Minibinder design against a putative nucleic acid-binding protein from Micrococcales

Target sequence: MVSAVTEQRPRSTFVFDDGPLSHFTEAGWLGLLELFVADGEAWLPDTVQHELGAGVDAHPHLRQVLDATWLKVTPVGPAETVAYGFYFGRLVETPPTNVGECGVLALAEFHEAIAVIDDGDARALAKERGVQMTSTISILCDLVTNKHLGFAAAERVADNLLRTEYRLPFAAGGFRQFVSENGLIDPYE

Starting binder sequence: MSKSNEPFTPEQIEKIAELMAIFYENPATEEEVRAELRKNIPDLSDARVEFLVKHLMEMQERRAQ

Predicted starting complex, target first:
Amino acid sequence: MVSAVTEQRPRSTFVFDDGPLSHFTEAGWLGLLELFVADGEAWLPDTVQHELGAGVDAHPHLRQVLDATWLKVTPVGPAETVAYGFYFGRLVETPPTNVGECGVLALAEFHEAIAVIDDGDARALAKERGVQMTSTISILCDLVTNKHLGFAAAERVADNLLRTEYRLPFAAGGFRQFVSENGLIDPYE
Amino acid sequence: MSKSNEPFTPEQIEKIAELMAIFYENPATEEEVRAELRKNIPDLSDARVEFLVKHLMEMQERRAQ
């Protein structure tokens, strides 16, 4: 879609957690994340890549994420390792561990990029440290606001995500009420 | 008593970050990693030491790729 208006979205770098990537893919909607990124950059932390790779045998759809050319595999390297250690110490409990999110937050913090995270503990810590973030719900709302997705289609995508057992702050059919009550978008546009 | 789900203290977090940076640049064996954790963070439980050893070895493997 080519915009006829003068306003364009600013270019941004998005650092993706495994939750959004895996569940959008399982729901058949990975392409919506690519559409959302548009002419920006999408990073796949090597920590998230590792977690997705470990899951491919049980969940073959994850190979679609690992093969996606619009995702730039981005290492948590020496420059980011101190930040990674801080997030590791705050988020990781033994066992199980969520080291993927630590890579997301470390890269987003060090490079002043936008973390794409839905986990409440990760989001609370991002807020505490002033890390820019977005969420699955905010992405869907943004796609609707920018006319890339109709509201009814966004409702269907949210329900499809819930069918993959993704945890969202509403039950099936609840997207409209949630976005209205939280002032995120006007569902009657 | 202290449990495996107790948060790392701020001092422990600082030491973990420092050791991660060191082992990123200077890959080490599992036993060497364990020894440095015991030396630098002596108040870690055995379960937490083994957890950190596993993670640091995985980090070194990712670096090697």
């Amino acid at each position: 879609m080519v915009s006829a208006v003068t306003e364009q979205r600013p270019r941004s770098t998005f650092v993706f957690d495994d939750g959004p990537l895996s569940h959008f893919t399982e729901a058949g909607w990975l392409g919506l994340l690519e559409l959302f990124v548009a002419d920006g950059e999408a990073w796949l932390p090597d920590t998230v890549q590792h977690e997705l790779g470990a899951g491919v045998d049980a969940h073959p759809h994850l190979r679609q994420v690992l093969d996606a050319t619009w995702l730039k595999v981005t290492p948590v390297g020496p420059a980011e390792t101190v930040a990674y250690g801080f997030y590791f110490g705050r988020l990781v409990e033994t066992p199980p561990t969520n080291v993927g999110e630590c890579g997301v937050l470390a890269l987003a913090e060090f490079h002043e990029a936008i973390a794409v995270i839905d986990d409440g503990d990760a989001r609370a810590l991002a807020k505490e440290r002033g890390v820019q973030m977005t969420s699955t719900i905010s992405i869907l709302c943004d796609l609707v606001t920018n006319k890339h997705l109709g509201f009814a289609a966004a409702e269907r995508v949210a329900d499809n995500l819930l069918r993959t057992e993704y945890r969202l702050p509403f039950a099936a059919g609840g997207f409209r009420q949630f976005v209205s009550e939280n002032g995120l978008i006007d569902p009657y546009e | 008593m202290s449990k495996s789900n107790e948060p790392f203290t701020p001092e422990q977090i600082e030491k973990i970050a420092e050791l991660m940076a060191i082992f990123y640049e200077n890959p080490a064996t599992e036993e060497e990693v364990r020894a440095e954790l015991r030396k630098n963070i002596p108040d870690l439980s055995d379960a937490r030491v083994e957890f950190l050893v596993k993670h640091l070895m995985e980090m070194q493997e990712r670096r090697a790729q």

The site centres on a helical stretch of the target from Pro78 to Arg90. The 65-residue binder lays helix 1 along it, making contact through Ile13, Ala17, Met20, Ala21, Tyr24 and Glu25, while Phe8 in the preceding loop rests on target Gly89. On binder helix 3, Phe51, Leu52 and His55 gather around target Phe88, and Arg62 reaches target Asp46 and His50. All structures and binding outcomes here are computed, and none has been measured.

1. The first step changes isoleucine 13 to arginine and glutamate 25 to leucine. Next to the starting design, this variant is predicted to bind worse. Ile13 lies against target Phe86, Gly89 and Arg90, and Glu25 against target Pro78, but the variant has no reliable modelled position. Repulsion between Arg13 and target Arg90 is a plausible cause, although the two replacements are not separated.

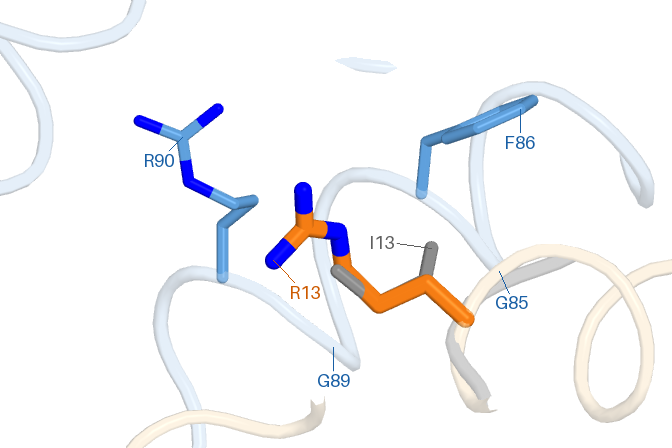
Isoleucine 13 (gray) to arginine (orange), overlaid on the earlier design's pose, with target Phe86, Gly89 and Arg90 (blue). The close-ups each come from a single predicted structure, whose polar contacts are dashed; only those that persist from model to model count as bonds in the text.

2. If methionine 20 is changed to lysine, the predicted verdict is severe impairment. Met20, in helix 1, sits against the rings of target Tyr84 and Phe88, and the lysine variant cannot be placed with confidence. Burying a charge against this aromatic patch is probably costly.

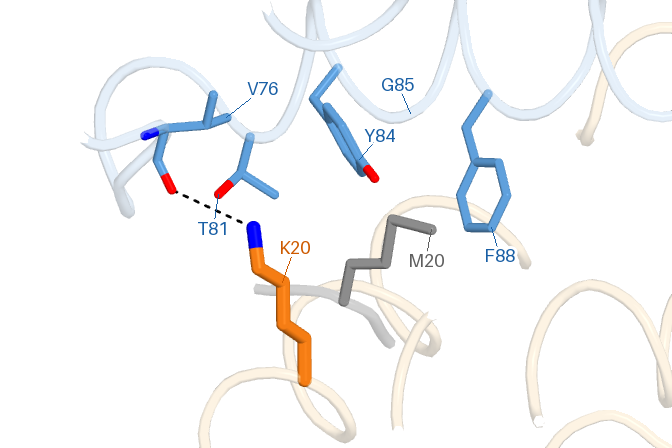
Methionine 20 to lysine, with target Tyr84, Gly85 and Phe88.

3. The binder bearing tyrosine 24 to glutamate and leucine 52 to proline is expected to engage the target far less tightly than the running best does. Tyr24 covers target Gly77 and Pro78, and Leu52 meets target Phe88. No dependable complex emerges for the variant. Losing the ring could be responsible, as could proline disrupting helix 3.

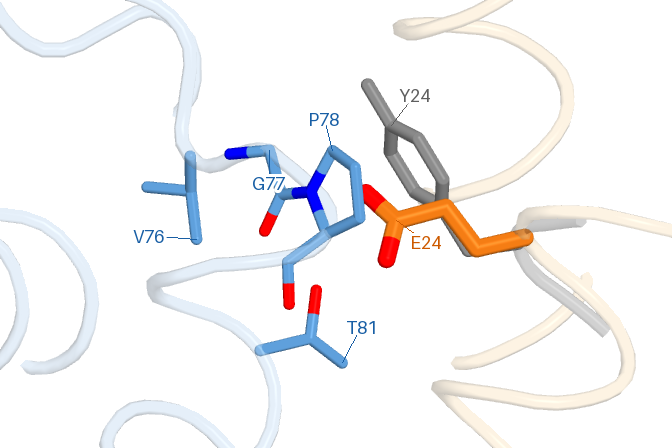
Tyrosine 24 to glutamate, overlaid on the earlier design's pose, with target Gly77 and Pro78.

4. With isoleucine 16 changed to methionine and glutamate 25 to isoleucine, the modelled complex is about as tight as before. Met16 settles against target Phe88, which Ile16 only grazes, and Ile25 keeps the contact with target Pro78. The added packing brings no evident benefit, and neither replacement is kept.

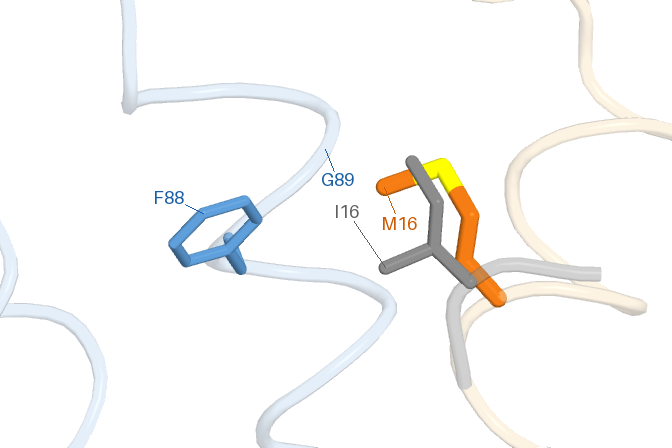
Isoleucine 16 to methionine, with target Phe88 and Gly89.

5. Next to the running best, the phenylalanine 8 to histidine variant is predicted to bind worse. Phe8 lies on target Gly89, where the lack of a side chain lets a ring approach the backbone. The smaller, more polar histidine may cover this spot poorly, though the variant's placement is uncertain.

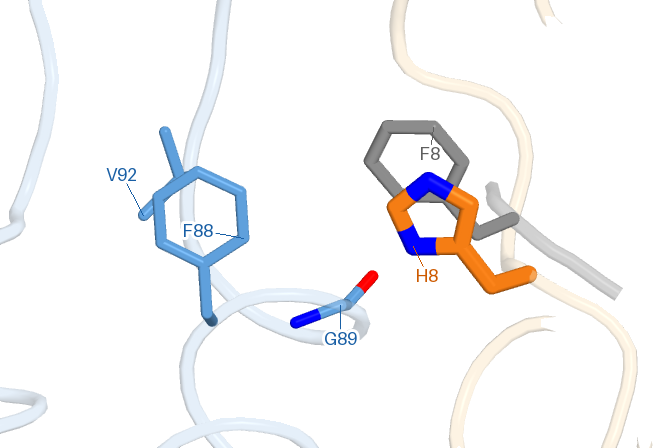
Phenylalanine 8 to histidine, with target Phe88, Gly89 and Val92.

6. If arginine 62 is changed to isoleucine, the computed verdict is improvement. Ile62, late in helix 3, touches target Asp46 and His50 as arginine does, while binder Glu58 gains packing and a hydrogen bond with that histidine. A compact hydrophobic side chain may fit better here and leave room for Glu58. This design becomes the running best.

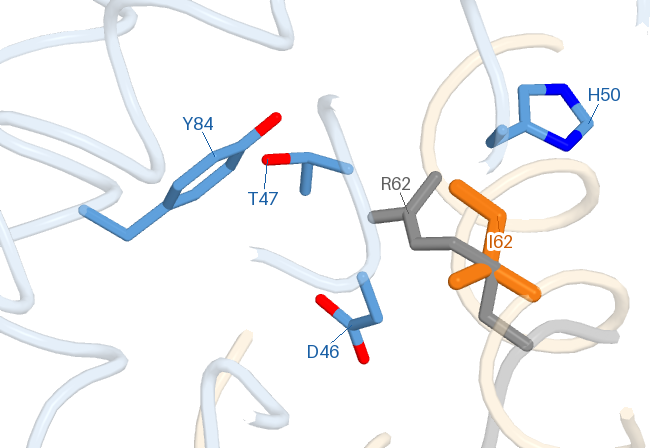
Arginine 62 to isoleucine, with target Asp46, Thr47 and His50.

7. The binder bearing alanine 17 to glycine is predicted to engage the target about as tightly as the running best does. Without its methyl group, position 17 only brushes target Thr81, Val82 and Gly85, where alanine sits firmly on the last two. A new hydrogen bond from binder Arg63 to target Thr81 may compensate. Ala17 stays.

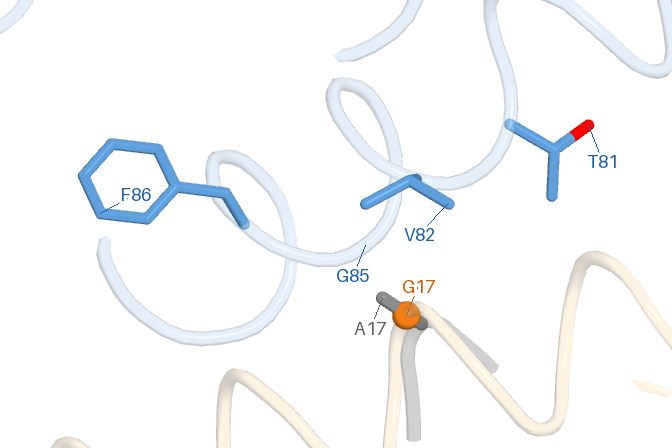
Alanine 17 to glycine, with target Thr81, Val82 and Gly85.

8. When tyrosine 24 is changed to leucine, the modelled complex is weaker. Leu24 leans on target Thr81 instead of covering Gly77 and Pro78. This suggests that hydrophobicity alone is insufficient, and that a broad ring suits the surface where the target's loop enters its helix.

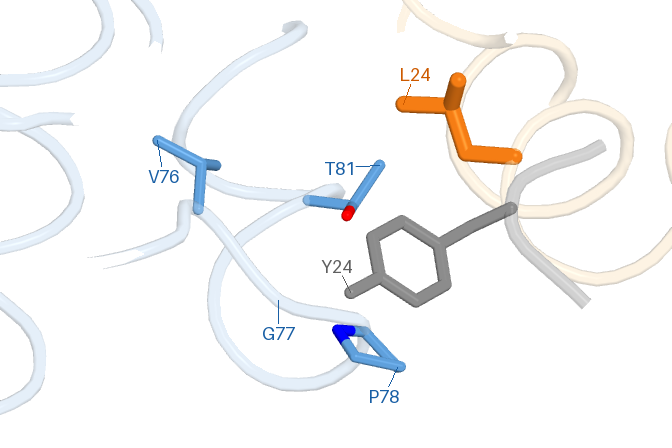
Tyrosine 24 to leucine, with target Gly77, Pro78 and Thr81.

9. Next to the running best, the variant with histidine 55 to isoleucine and methionine 59 to leucine is predicted to bind worse. His55 hydrogen-bonds to target Tyr84 and touches both it and Phe88. Ile55 cannot form that bond and meets target Phe88 and Thr97. Leu59 keeps methionine's contact with target Tyr84 but loses target Thr47. Either loss could matter.

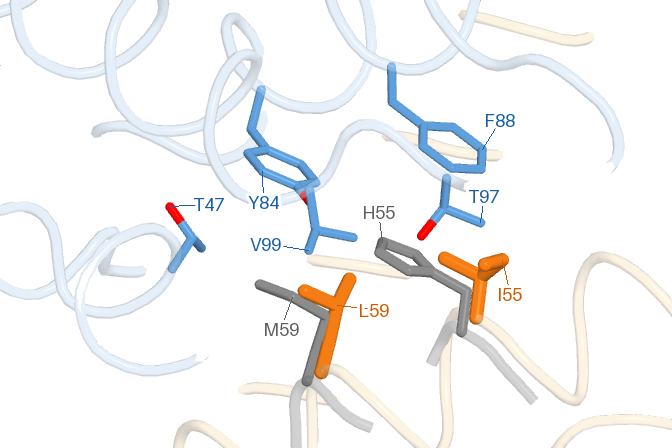
Histidine 55 to isoleucine and methionine 59 to leucine, with target Thr47, Tyr84, Phe88 and Thr97.

10. If alanine 21 is changed to glutamine and glutamate 25 to methionine, the predicted verdict is essentially no change. Gln21 retains the contact with target Thr81 and adds a hydrogen bond to the backbone of target Pro78, which Met25 touches more fully than Glu25 does. These extra contacts yield no clear gain, and neither replacement is carried forward.

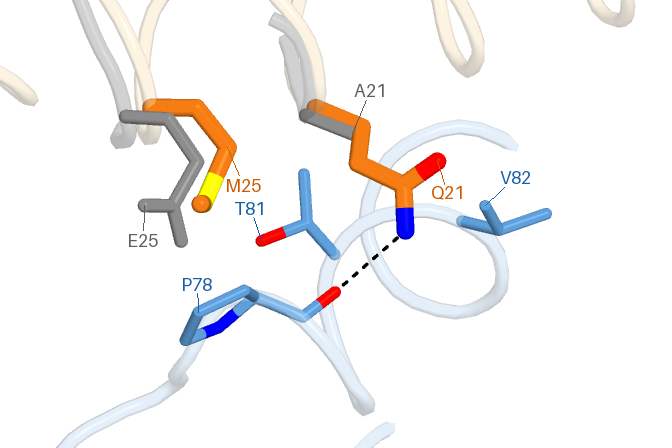
Alanine 21 to glutamine and glutamate 25 to methionine, with target Pro78, Thr81 and Val82.

11. The binder bearing alanine 21 to aspartate is expected to engage the target far less tightly than the running best does. Ala21 rests on target Thr81, whereas the variant finds no reliable placement. Since the larger glutamine fits in step 10, the likely problem is a negative charge held close to the target surface.

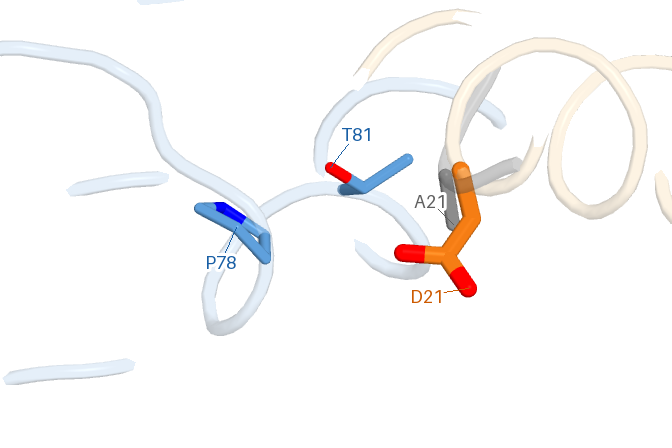
Alanine 21 to aspartate, with target Pro78 and Thr81.

12. When alanine 21 is changed to glutamine and isoleucine 62 to asparagine, the computed complex is weaker. Gln21 trades contact with target Thr81 for a hydrogen bond to the Pro78 backbone. Asn62 loses isoleucine's hold on target Asp46 and His50, and binder Glu58 lets go of that histidine too. Position 62 is the likelier cause, given step 10, but is not tested alone.

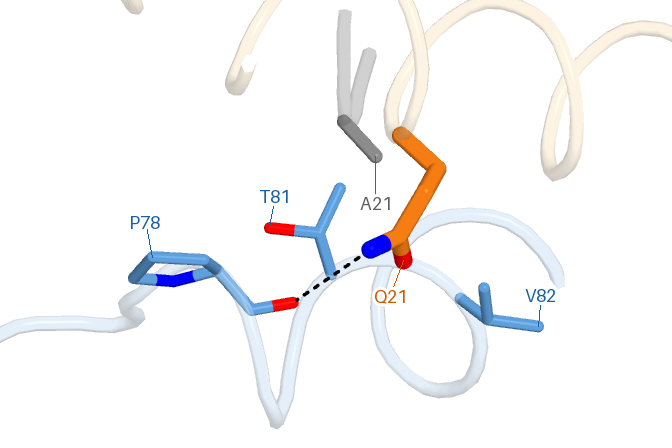
Alanine 21 to glutamine, with target Pro78, Thr81 and Val82.

13. Next to the running best, the isoleucine 13 to valine variant is predicted to bind worse. Ile13 fits against target Phe86, Gly89 and Arg90, while valine, one carbon smaller, only skims target Gly85, Phe86 and Gly89. It appears to give up packing with nothing in return.

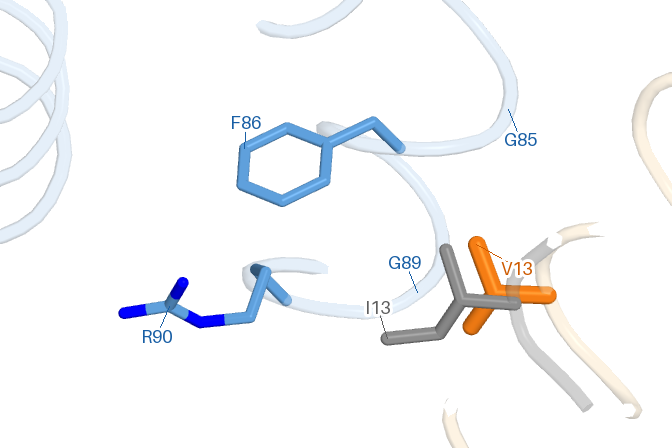
Isoleucine 13 to valine, with target Gly85, Phe86, Gly89 and Arg90.

14. If isoleucine 13 is changed to threonine, the predicted verdict is improvement. Thr13 holds target Phe86 and Gly89 but not Arg90, which binder Pro7 now meets, and binder Phe8 gains a backbone-to-backbone hydrogen bond with target Gly89. Packing of Ala21 on target Thr81 and of His55 on target Tyr84 is lost. Threonine is about valine's size, so the benefit may come from its polarity and the closer fit of the binder's loop. The running best now carries Thr13 and Ile62.

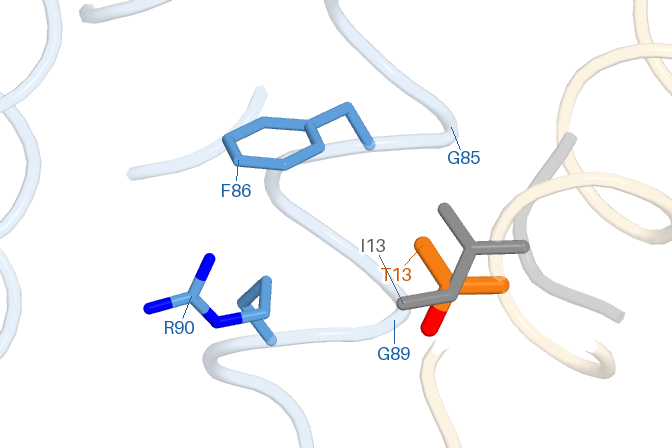
Isoleucine 13 to threonine, with target Gly85, Phe86, Gly89 and Arg90.

15. The binder bearing tyrosine 24 to leucine and glutamate 58 to aspartate is predicted to engage the target far less tightly than the running best does. Leu24 merely grazes the patch around target Gly77 and Pro78, and Asp58 loses glutamate's faint contact with target His50. Binder Ala21 and Glu25 gain contacts, while Phe51 loses target Thr94. Step 8 points to leucine as part of the cause, leaving aspartate's share unknown.

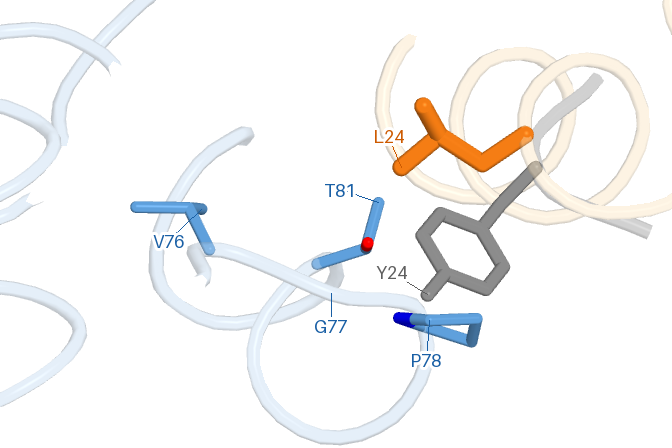
Tyrosine 24 to leucine, with target Val76, Gly77, Pro78 and Thr81.

16. When tyrosine 24 is changed to isoleucine, the modelled complex is weaker. Ile24 keeps target Pro78 but loses Gly77, and added contact between binder Glu25 and that proline does not make up the difference. Again, a branched aliphatic side chain seems a poor substitute for the ring.

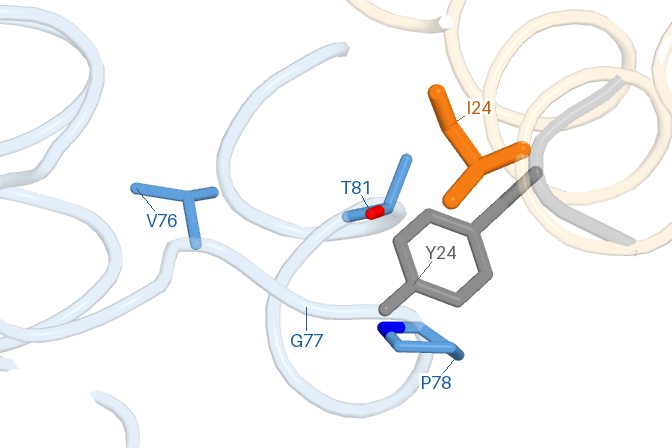
Tyrosine 24 to isoleucine, with target Gly77 and Pro78.

17. Next to the running best, the variant with methionine 20 to arginine and phenylalanine 51 to isoleucine is predicted to bind far worse. Arg20 keeps target Tyr84 and hydrogen-bonds to the Val76 backbone, but leaves Phe88. Phe51 spans target Phe88, Val92, Thr94 and Pro96, whereas Ile51 scarcely reaches Thr94. Other contacts shift along both helices. Uncovering target Phe88 from two sides probably contributes.

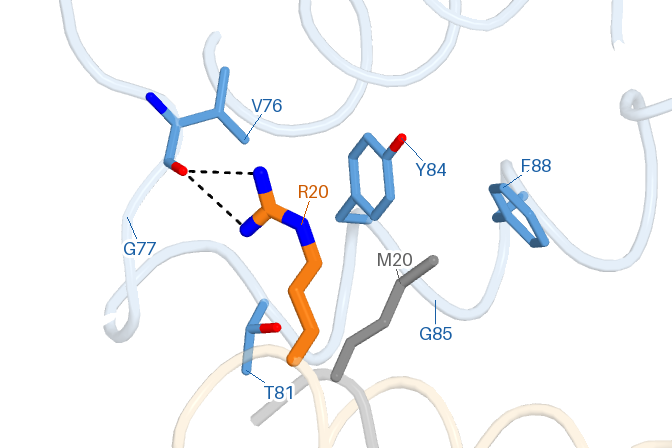
Methionine 20 to arginine, with target Val76, Tyr84 and Phe88.

18. If alanine 47 is changed to glutamate and phenylalanine 51 to methionine, the computed verdict is improvement. Binder Glu47 reaches target Thr94, where alanine makes no lasting contact. Met51 keeps target Phe88 and Pro96 while giving up Val92 and Thr94. Binder Pro7 adds target Val92 and Glu93, and His55 regains target Tyr84. Sharing the target's loop among several side chains may help, though neither replacement can be credited alone. Both are kept.

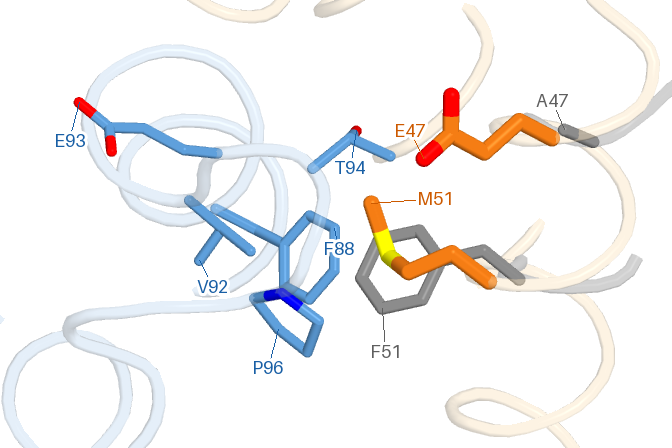
Alanine 47 to glutamate and phenylalanine 51 to methionine, with target Phe88, Val92, Thr94 and Pro96.

The best design overall comes from step 18 and carries Thr13, Glu47, Met51 and Ile62. It is predicted to bind far better than the starting design, and its interface is modelled with confidence.

Final binder sequence: MSKSNEPFTPEQTEKIAELMAIFYENPATEEEVRAELRKNIPDLSDERVEMLVKHLMEMQEIRAQ

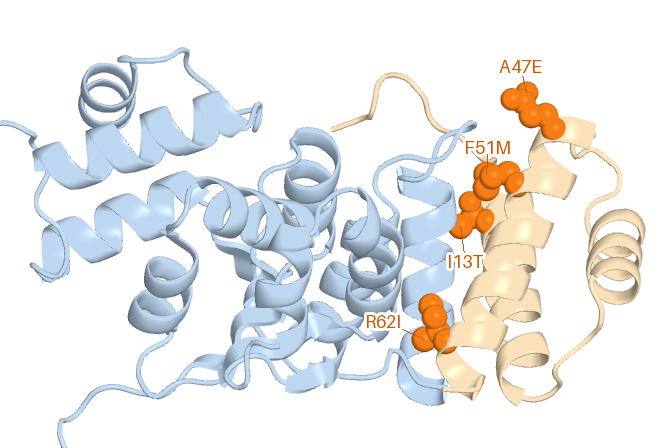
The final complex, with the target pale blue, the binder pale orange and the side chains that differ from the start as orange spheres.

The predictions favor uncharged packing around target Tyr84 and Phe88, supplied by binder Met20, Met51, Leu52, His55 and Met59, with His55 also hydrogen-bonding to the tyrosine. On either side, they favor aromatic rings over target glycines: Phe8 on Gly89, and Tyr24 on Gly77 with a hydrogen bond to the target's Val76 backbone. Along binder helix 1, threonine is preferred to isoleucine or valine at 13, and alanine suffices at 17 and 21. At the edges, they favor hydrophobic Ile62 against target Asp46, Thr47 and His50, and binder Glu47 paired with Met51 along the target's loop. The binder's own loop completes the interface, with Pro7 against target Arg90, Val92 and Glu93 and a salt bridge from Glu6 to that arginine.

The predictions argue against positive charge at binder position 20, aspartate at 21, histidine at 8 and aliphatic replacements for Tyr24. Proline at 52, isoleucine at 51 or 55 and asparagine at 62 are also suspect, though each appears only alongside another replacement. Extra contacts at 16, 21 and 25 bring no predicted gain in the combinations tried.